Researcher: The target's only tryptophan sits within the binding site, near the end of the chain. The protein is barrier-to-autointegration factor from Mytilus, and the binder is an 87-residue minibinder.

Target: MATPSAKHATFASRSIKGVGVGDVPGIGDKSKERLSKEKITKAQQLLGHFLILDMDKEKFKDFLQKFGMNEKQQTDAFNAVNDWAEQHL

Starting binder: DDDDDDLDSDADILKRLRKAQKVFGKLFERQERRIERLEKAIKARGGGGGSSSSDEDKEALERAKEAFDVLVEAKDDLVEKYIEQLN

Co-folded model of the target and the binder:
């Protein structure tokens, strides 16, 4: 099984200012399109939702499920956003 | 019933706004303290010139300021979204 750790490392290691939501690990083209319909087009907007959900894994995964993300995608996105928040906030 | 639904809708939005203020307020305070510590450390070390350690602190300060900007924009977007839902 291929490992997606390069996308995660890139996302988590630097500022997400101006980063598109599609650069968040686990968010593919379908999810990006669905998120865009709710005006979530930047990684910082997704971060905002994560923060008001108290950085809670299950609440954030439930939120992401609404955009058609499967379990692995939800976990990858949570890990990346959580890792970023722990490194930078 | 219908009264509870109407009240819950506005009450839910106001609850989310209060939540955003609380969560982001704590994060702003934390980032402000981090930025202040870095500024003081740079001033204490680099009062007369630069060094490799001063460059590392300046990079950390820039990252902390960018993280603060990210928080400002994230909060502004959430607040704008919720205010639009009240209208």
């Amino acid at each position: 099984m291929a490992t997606p750790s390069a996308k995660h490392a890139t996302f988590a290691s630097r500022s997400i200012k101006g980063v598109g939501v599609g650069d968040v690990p686990g968010i593919g083209d379908k999810s990006k399109e669905r998120l865009s319909k709710e005006k979530i087009t930047k990684a910082q907007q997704l971060l905002g939702h994560f923060l008001i959900l108290d950085m809670d894994k299950e609440k954030f995964k439930d939120f992401l499920q609404k955009f058609g993300m499967n379990e692995k995608q939800q976990t990858d996105a949570f890990n990346a956003v959580n890792d970023w928040a722990e490194q930078h906030l | 019933d219908d009264d509870d639904d109407d009240l819950d809708s506005d009450a839910d939005i106001l609850k989310r706004l209060r939540k955003a203020q609380k969560v982001f307020g704590k994060l702003f305070e934390r980032q402000e303290r981090r930025i202040e510590r870095l500024e003081k450390a740079i001033k204490a070390r680099g009062g007369g010139g630069g060094s490799s350690s001063s460059d590392e602190d300046k990079e950390a300060l820039e990252r902390a300021k960018e993280a603060f900007d990210v928080l400002v924009e994230a909060k502004d977007d959430l607040v704008e979204k919720y205010i639009e839902q009240l209208n």

Modeller: Every structure and binding effect here is computed, not measured. Each trial mutates the binder and is compared with the incumbent, the best design so far.

Researcher: Is binding gained or reduced with valine 70 to tyrosine and leucine 78 to arginine?

Modeller: Greatly reduced, in the prediction. In the binder's second helix, Val70 rests against target Ile16, Lys17 and Trp84, and Leu78 against target Gly48, His49 and Ile52. The variant has no reliable pose, so crowding or buried charge is only a guess.

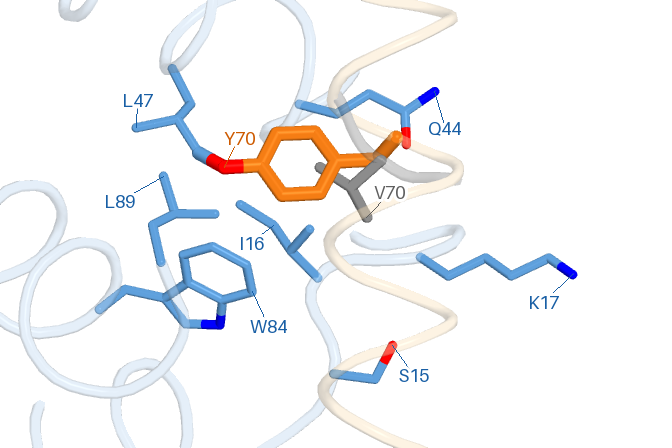
Valine 70 to tyrosine near target Ile16, Lys17 and Trp84, with the old side chain gray, the new orange and target residues blue. Throughout, dashed lines are the polar contacts of just the one model drawn; the discussion ignores those that don't recur across predictions.

Researcher: Weaker or stronger: the binder with arginine 30 to lysine and arginine 34 to serine?

Modeller: Neither, by prediction. In the first helix, position 34 gives up hydrogen bonds to the backbone of target His88 and Leu89. The new Lys30 bonds to that leucine's backbone, perhaps compensating.

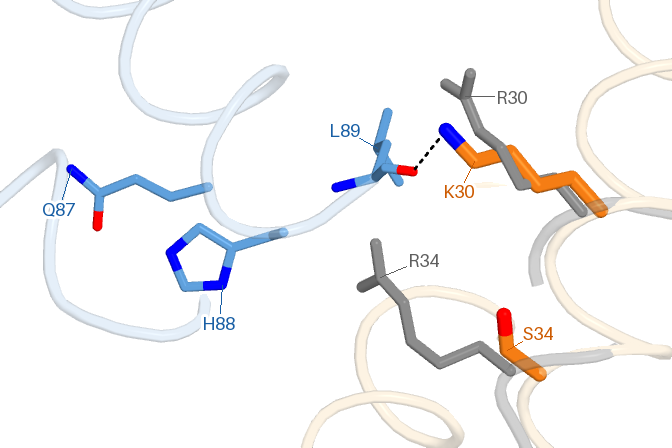
Arginine 30 to lysine and arginine 34 to serine near target His88 and Leu89.

Researcher: Any benefit from leucine 27 to methionine and arginine 30 to alanine?

Modeller: No predicted benefit, no harm. Position 27 trades target Leu51 for Leu89, keeping a hydrophobic partner. Binder Arg30 only grazed that last residue, so it probably has little to lose.

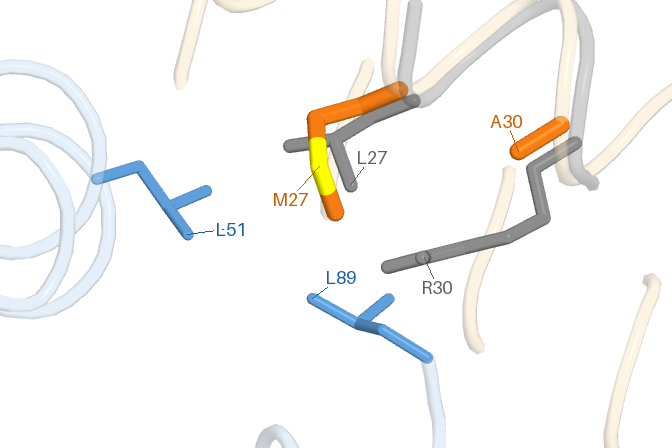
Leucine 27 to methionine and arginine 30 to alanine near target Leu51 and Leu89.

Researcher: In what direction, if any, would arginine 30 to glutamate, alanine 74 to leucine and leucine 78 to lysine move binding?

Modeller: Sharply downward, as modelled, with no dependable pose. Binder Ala74 lay beside target Gln44 and Gly48, where leucine may not fit. Charge again replaces hydrophobic Leu78 in the binder, though neither trial isolates that.

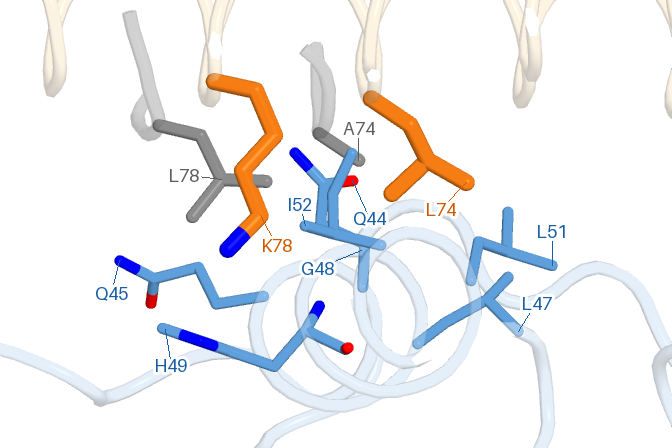
Alanine 74 to leucine and leucine 78 to lysine near target Gln44, Gly48 and Ile52.

Researcher: Stronger or weaker with lysine 19 to asparagine, leucine 71 to methionine and aspartate 77 to glutamate?

Modeller: Predicted weaker. Binder Met71 still meets target Leu89, and Glu77 swaps a hydrogen bond to target Gln45 for a salt bridge to Lys42. Short, neutral Asn19 loses the salt bridge to target Asp54, a plausible cost.

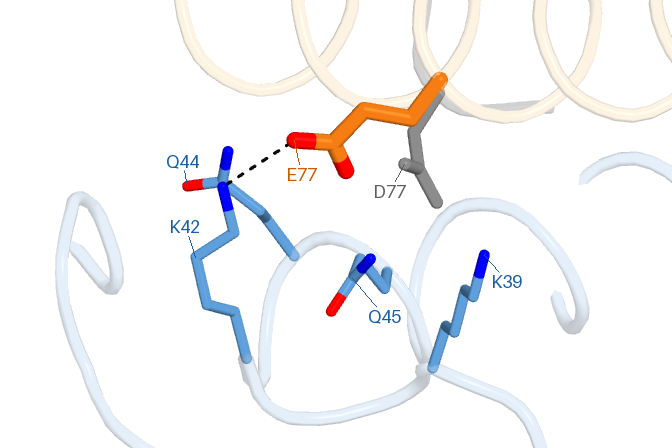
Aspartate 77 to glutamate near target Lys42 and Gln45.

Researcher: With leucine 27 to glutamate, alanine 67 to serine and tyrosine 82 to valine, should we expect improvement?

Modeller: No, expect a steep decline. Those positions lose their packing on target Leu51, His88 and Ile52, respectively. Polar or shorter replacements probably leave these surfaces poorly covered.

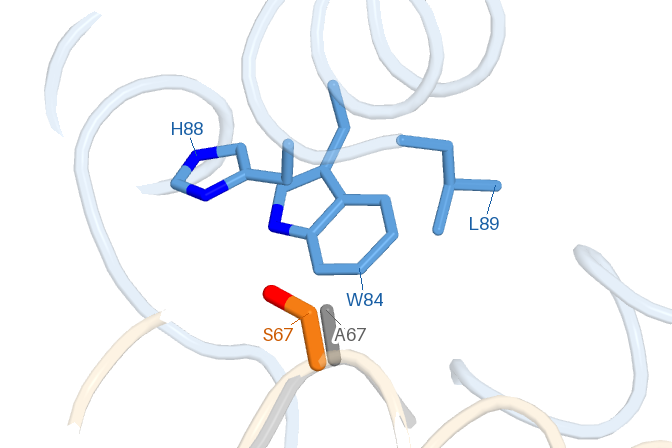
Alanine 67 to serine near target Trp84, His88 and Leu89.

Researcher: Is binding gained or reduced with aspartate 55 to alanine, glutamate 66 to aspartate and alanine 67 to glycine?

Modeller: Gained, in the prediction, and this becomes the incumbent. Binder Asp66 adds a hydrogen bond to target Ser15, while position 55 stays out of contact. Gly67 only brushes target Trp84, His88 and Leu89, perhaps letting the helices settle differently, since binder Lys19, Val23 and Phe24 gain contacts with target Ile52. No single mutation can claim the credit.

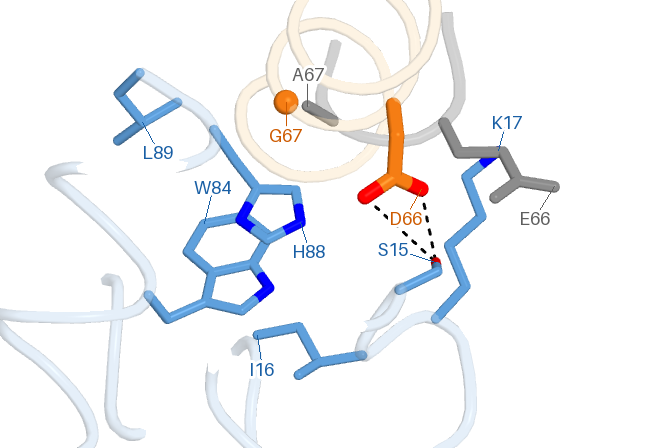
Glutamate 66 to aspartate and alanine 67 to glycine near target Ser15, Trp84 and His88.

Researcher: Weaker or stronger with arginine 18 to alanine and glutamine 31 to asparagine?

Modeller: Weaker, as computed. Position 18 has no lasting contact either way. Binder Gln31 bonded to the backbone of target His88 and lay against Leu89. Asparagine, a carbon shorter, hardly reaches them, making it the likelier cause.

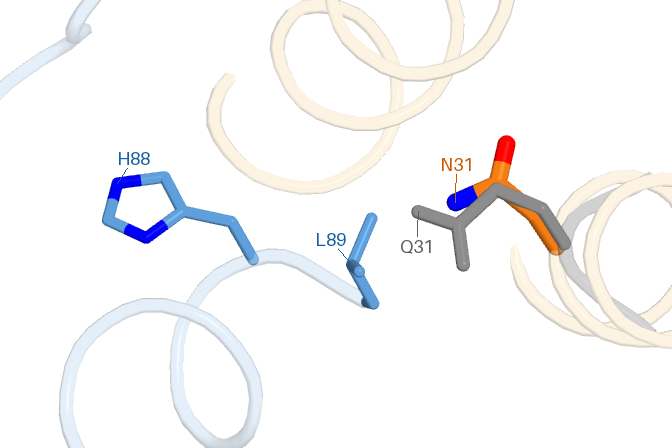
Glutamine 31 to asparagine near target His88 and Leu89.

Researcher: Any benefit from alanine 44 to glutamate, arginine 63 to lysine and glutamate 73 to valine?

Modeller: None predicted, and no harm. Binder position 44 stays off the interface. Lys63 keeps target Gln87 and His88 but releases Ser13. Val73 exchanges a hydrogen bond to target Gln44 for packing against it and Lys17, while binder Asp69 loses its salt bridge to that lysine. These changes may cancel.

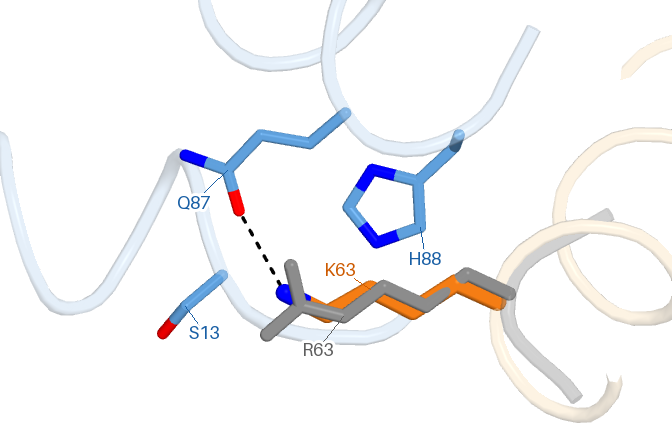
Arginine 63 to lysine near target Ser13, Gln87 and His88.

Researcher: Which way would aspartate 5 to proline, valine 23 to isoleucine and glutamine 31 to asparagine move binding?

Modeller: Downward, by prediction. Binder Pro5 sits in a loop without steady contact. Ile23 keeps target Ile52 but loses Leu51, and Asn31 retains its backbone bond but not its packing on target Leu89. Poorer hydrophobic coverage may explain it.

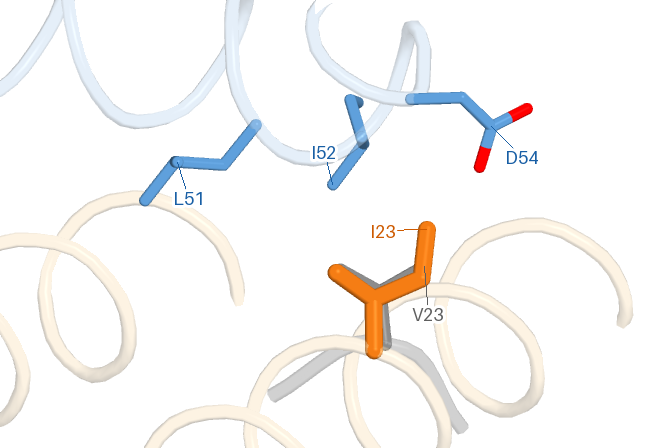
Valine 23 to isoleucine near target Leu51 and Ile52.

Researcher: Pick the word for arginine 63 to glutamine with leucine 78 to isoleucine: stronger or weaker?

Modeller: Weaker, as modelled. Binder Gln63 stays against target His88 but forfeits hydrogen bonds to Ser13 and Gln87, perhaps for lack of reach. Ile78 adds target Gly48, yet nearby binder Lys81 and Tyr82 let go of target His49 and Ile52.

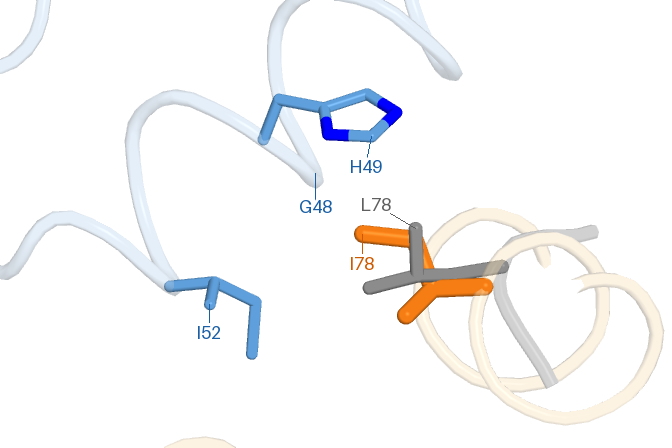
Leucine 78 to isoleucine near target Gly48, His49 and Ile52.

Researcher: Should we expect improvement from glutamate 73 to valine and aspartate 76 to arginine?

Modeller: Yes, improvement is expected, and this is the new incumbent. Binder Val73 again replaces a hydrogen bond with packing on target Lys17 and Gln44, whose side-chain carbons suit it. Arg76, unlike the aspartate, just reaches that glutamine. The valine brought no net gain in different company, so the arginine may matter, but its faint contact doesn't explain how.

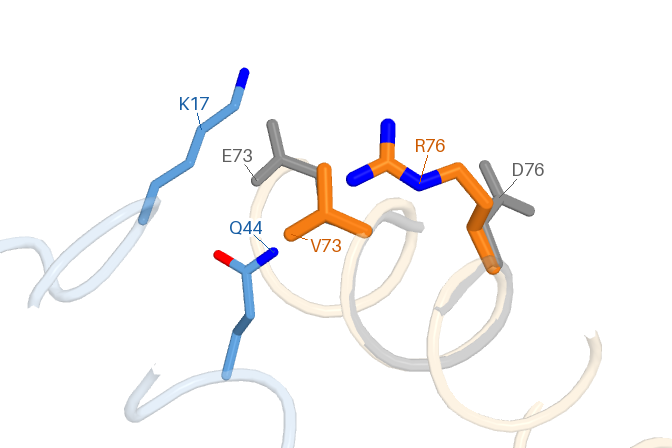
Glutamate 73 to valine and aspartate 76 to arginine near target Lys17 and Gln44.

Researcher: Is binding gained or reduced with lysine 19 to tyrosine, alanine 20 to leucine and aspartate 69 to tryptophan?

Modeller: Predicted to be reduced. Binder Trp69 gains packing on target Lys17, but Leu20 still only skims target Ile52. Tyr19 offers target Asp54 a hydrogen bond in place of a salt bridge, probably a poorer match for its charge.

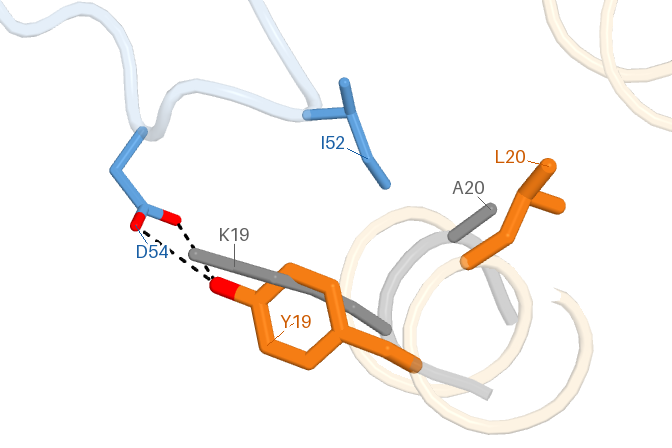
Lysine 19 to tyrosine and alanine 20 to leucine near target Ile52 and Asp54.

Researcher: Weaker or stronger with valine 23 to glutamine, leucine 71 to serine and lysine 81 to glutamine?

Modeller: Much weaker, by prediction. Binder Gln23 leaves target Leu51 to bond with Asp54, and Ser71 scarcely meets target Leu89. Gln81 shifts from target Glu38 and His49 to the Lys39 backbone. The new hydrogen bonds seem a poor exchange for hydrophobic packing.

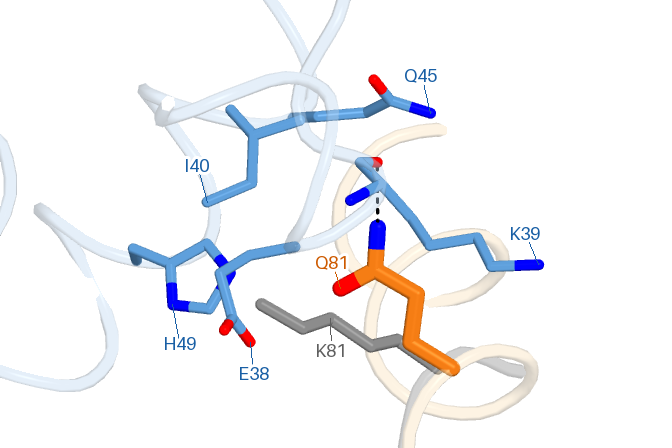
Lysine 81 to glutamine near target Glu38, Lys39 and His49.

Researcher: Any benefit from arginine 63 to isoleucine, glycine 67 to valine and aspartate 69 to asparagine?

Modeller: None. It's a large predicted liability. Binder Ile63 cannot hydrogen-bond to target Gln87, and position 69 remains marginal. Val67 presses on target Trp84 and His88, while binder Gln31 and Arg34 lose contacts with the target's tail. The added bulk may wedge that tail away.

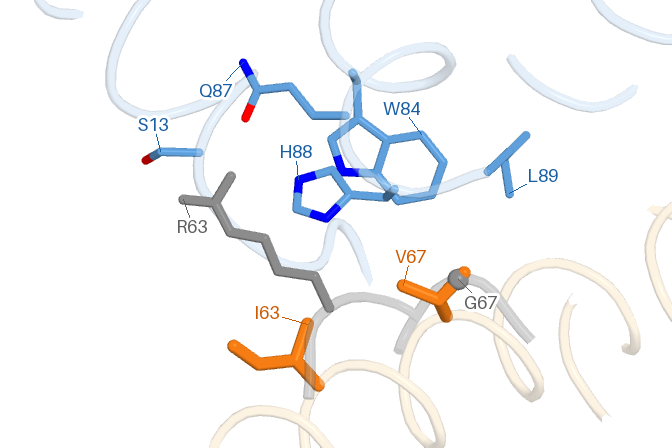
Glycine 67 to valine and arginine 63 to isoleucine near target Trp84, Gln87 and His88.

Researcher: Where would arginine 34 to tyrosine, arginine 63 to serine and lysine 81 to glutamine move binding?

Modeller: Downward, as computed. Binder Gln81 preserves the bonds to target Glu38 and His49 this time, so suspicion falls on the lost arginines. Tyr34 drops the backbone bonds to target Gln87, His88 and Leu89, and Ser63 drops its bond to Gln87.

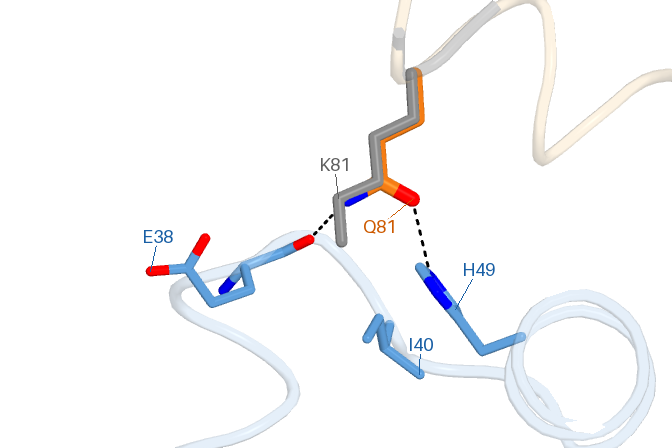
Lysine 81 to glutamine near target Glu38 and His49.

Researcher: Stronger or weaker with aspartate 5 to lysine, lysine 19 to arginine and glycine 67 to serine?

Modeller: Far weaker, in the prediction. Position 5 remains out of contact, and binder Arg19 keeps the salt bridge to target Asp54. Ser67 bonds to the backbone of target His88, but binder Gln31 and Arg34 lose the same tail contacts as with valine, again suggesting crowding.

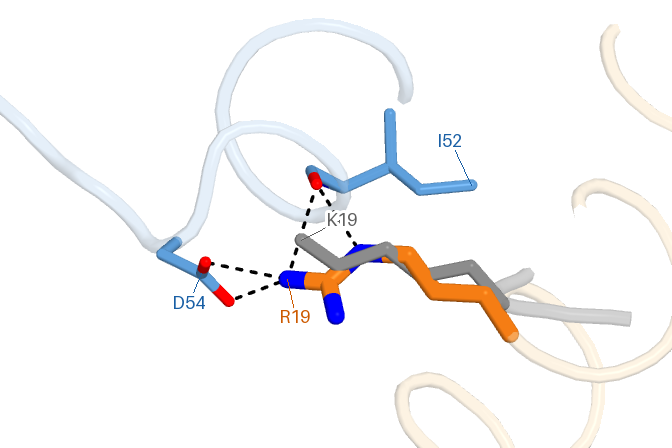
Lysine 19 to arginine near target Ile52 and Asp54.

Researcher: Which design is best overall?

Modeller: The incumbent, carrying Ala55, Asp66, Gly67, Val73 and Arg76. It has a confidently modelled interface and is predicted to bind far better than the start.

Final binder: DDDDDDLDSDADILKRLRKAQKVFGKLFERQERRIERLEKAIKARGGGGGSSSSAEDKEALERAKDGFDVLVVAKRDLVEKYIEQLN

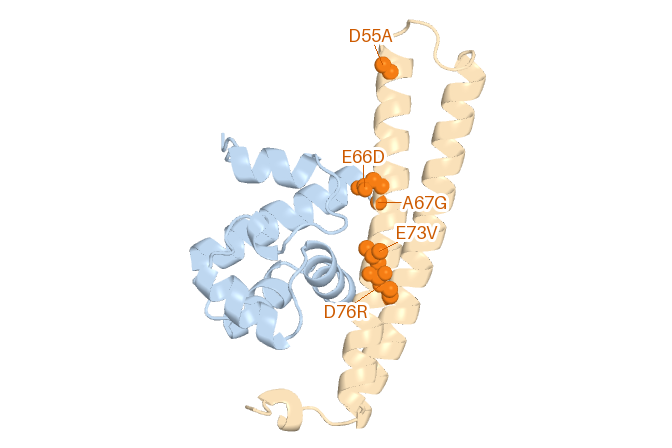
The final complex, with the target pale blue, the binder pale orange and side chains that differ from the start as orange spheres.

Researcher: What does this target want from a binder?

Modeller: The predictions favor hydrophobic cover: binder positions 23, 24 and 27 on target Leu51, 78 and 82 on Ile52, 71 on Leu89, and valines at 70 and 73 by Trp84 and Gln44, respectively.

Around that, they favor long hydrogen-bond donors at binder positions 31, 34 and 63 for the target's tail, a positive charge at 19 for target Asp54, and aspartate at 66 for target Ser15. Although the mutations came in groups, the pattern argues against polar or charged residues in the hydrophobic patches, shortening the donors without a substitute, and anything larger than alanine at binder position 67.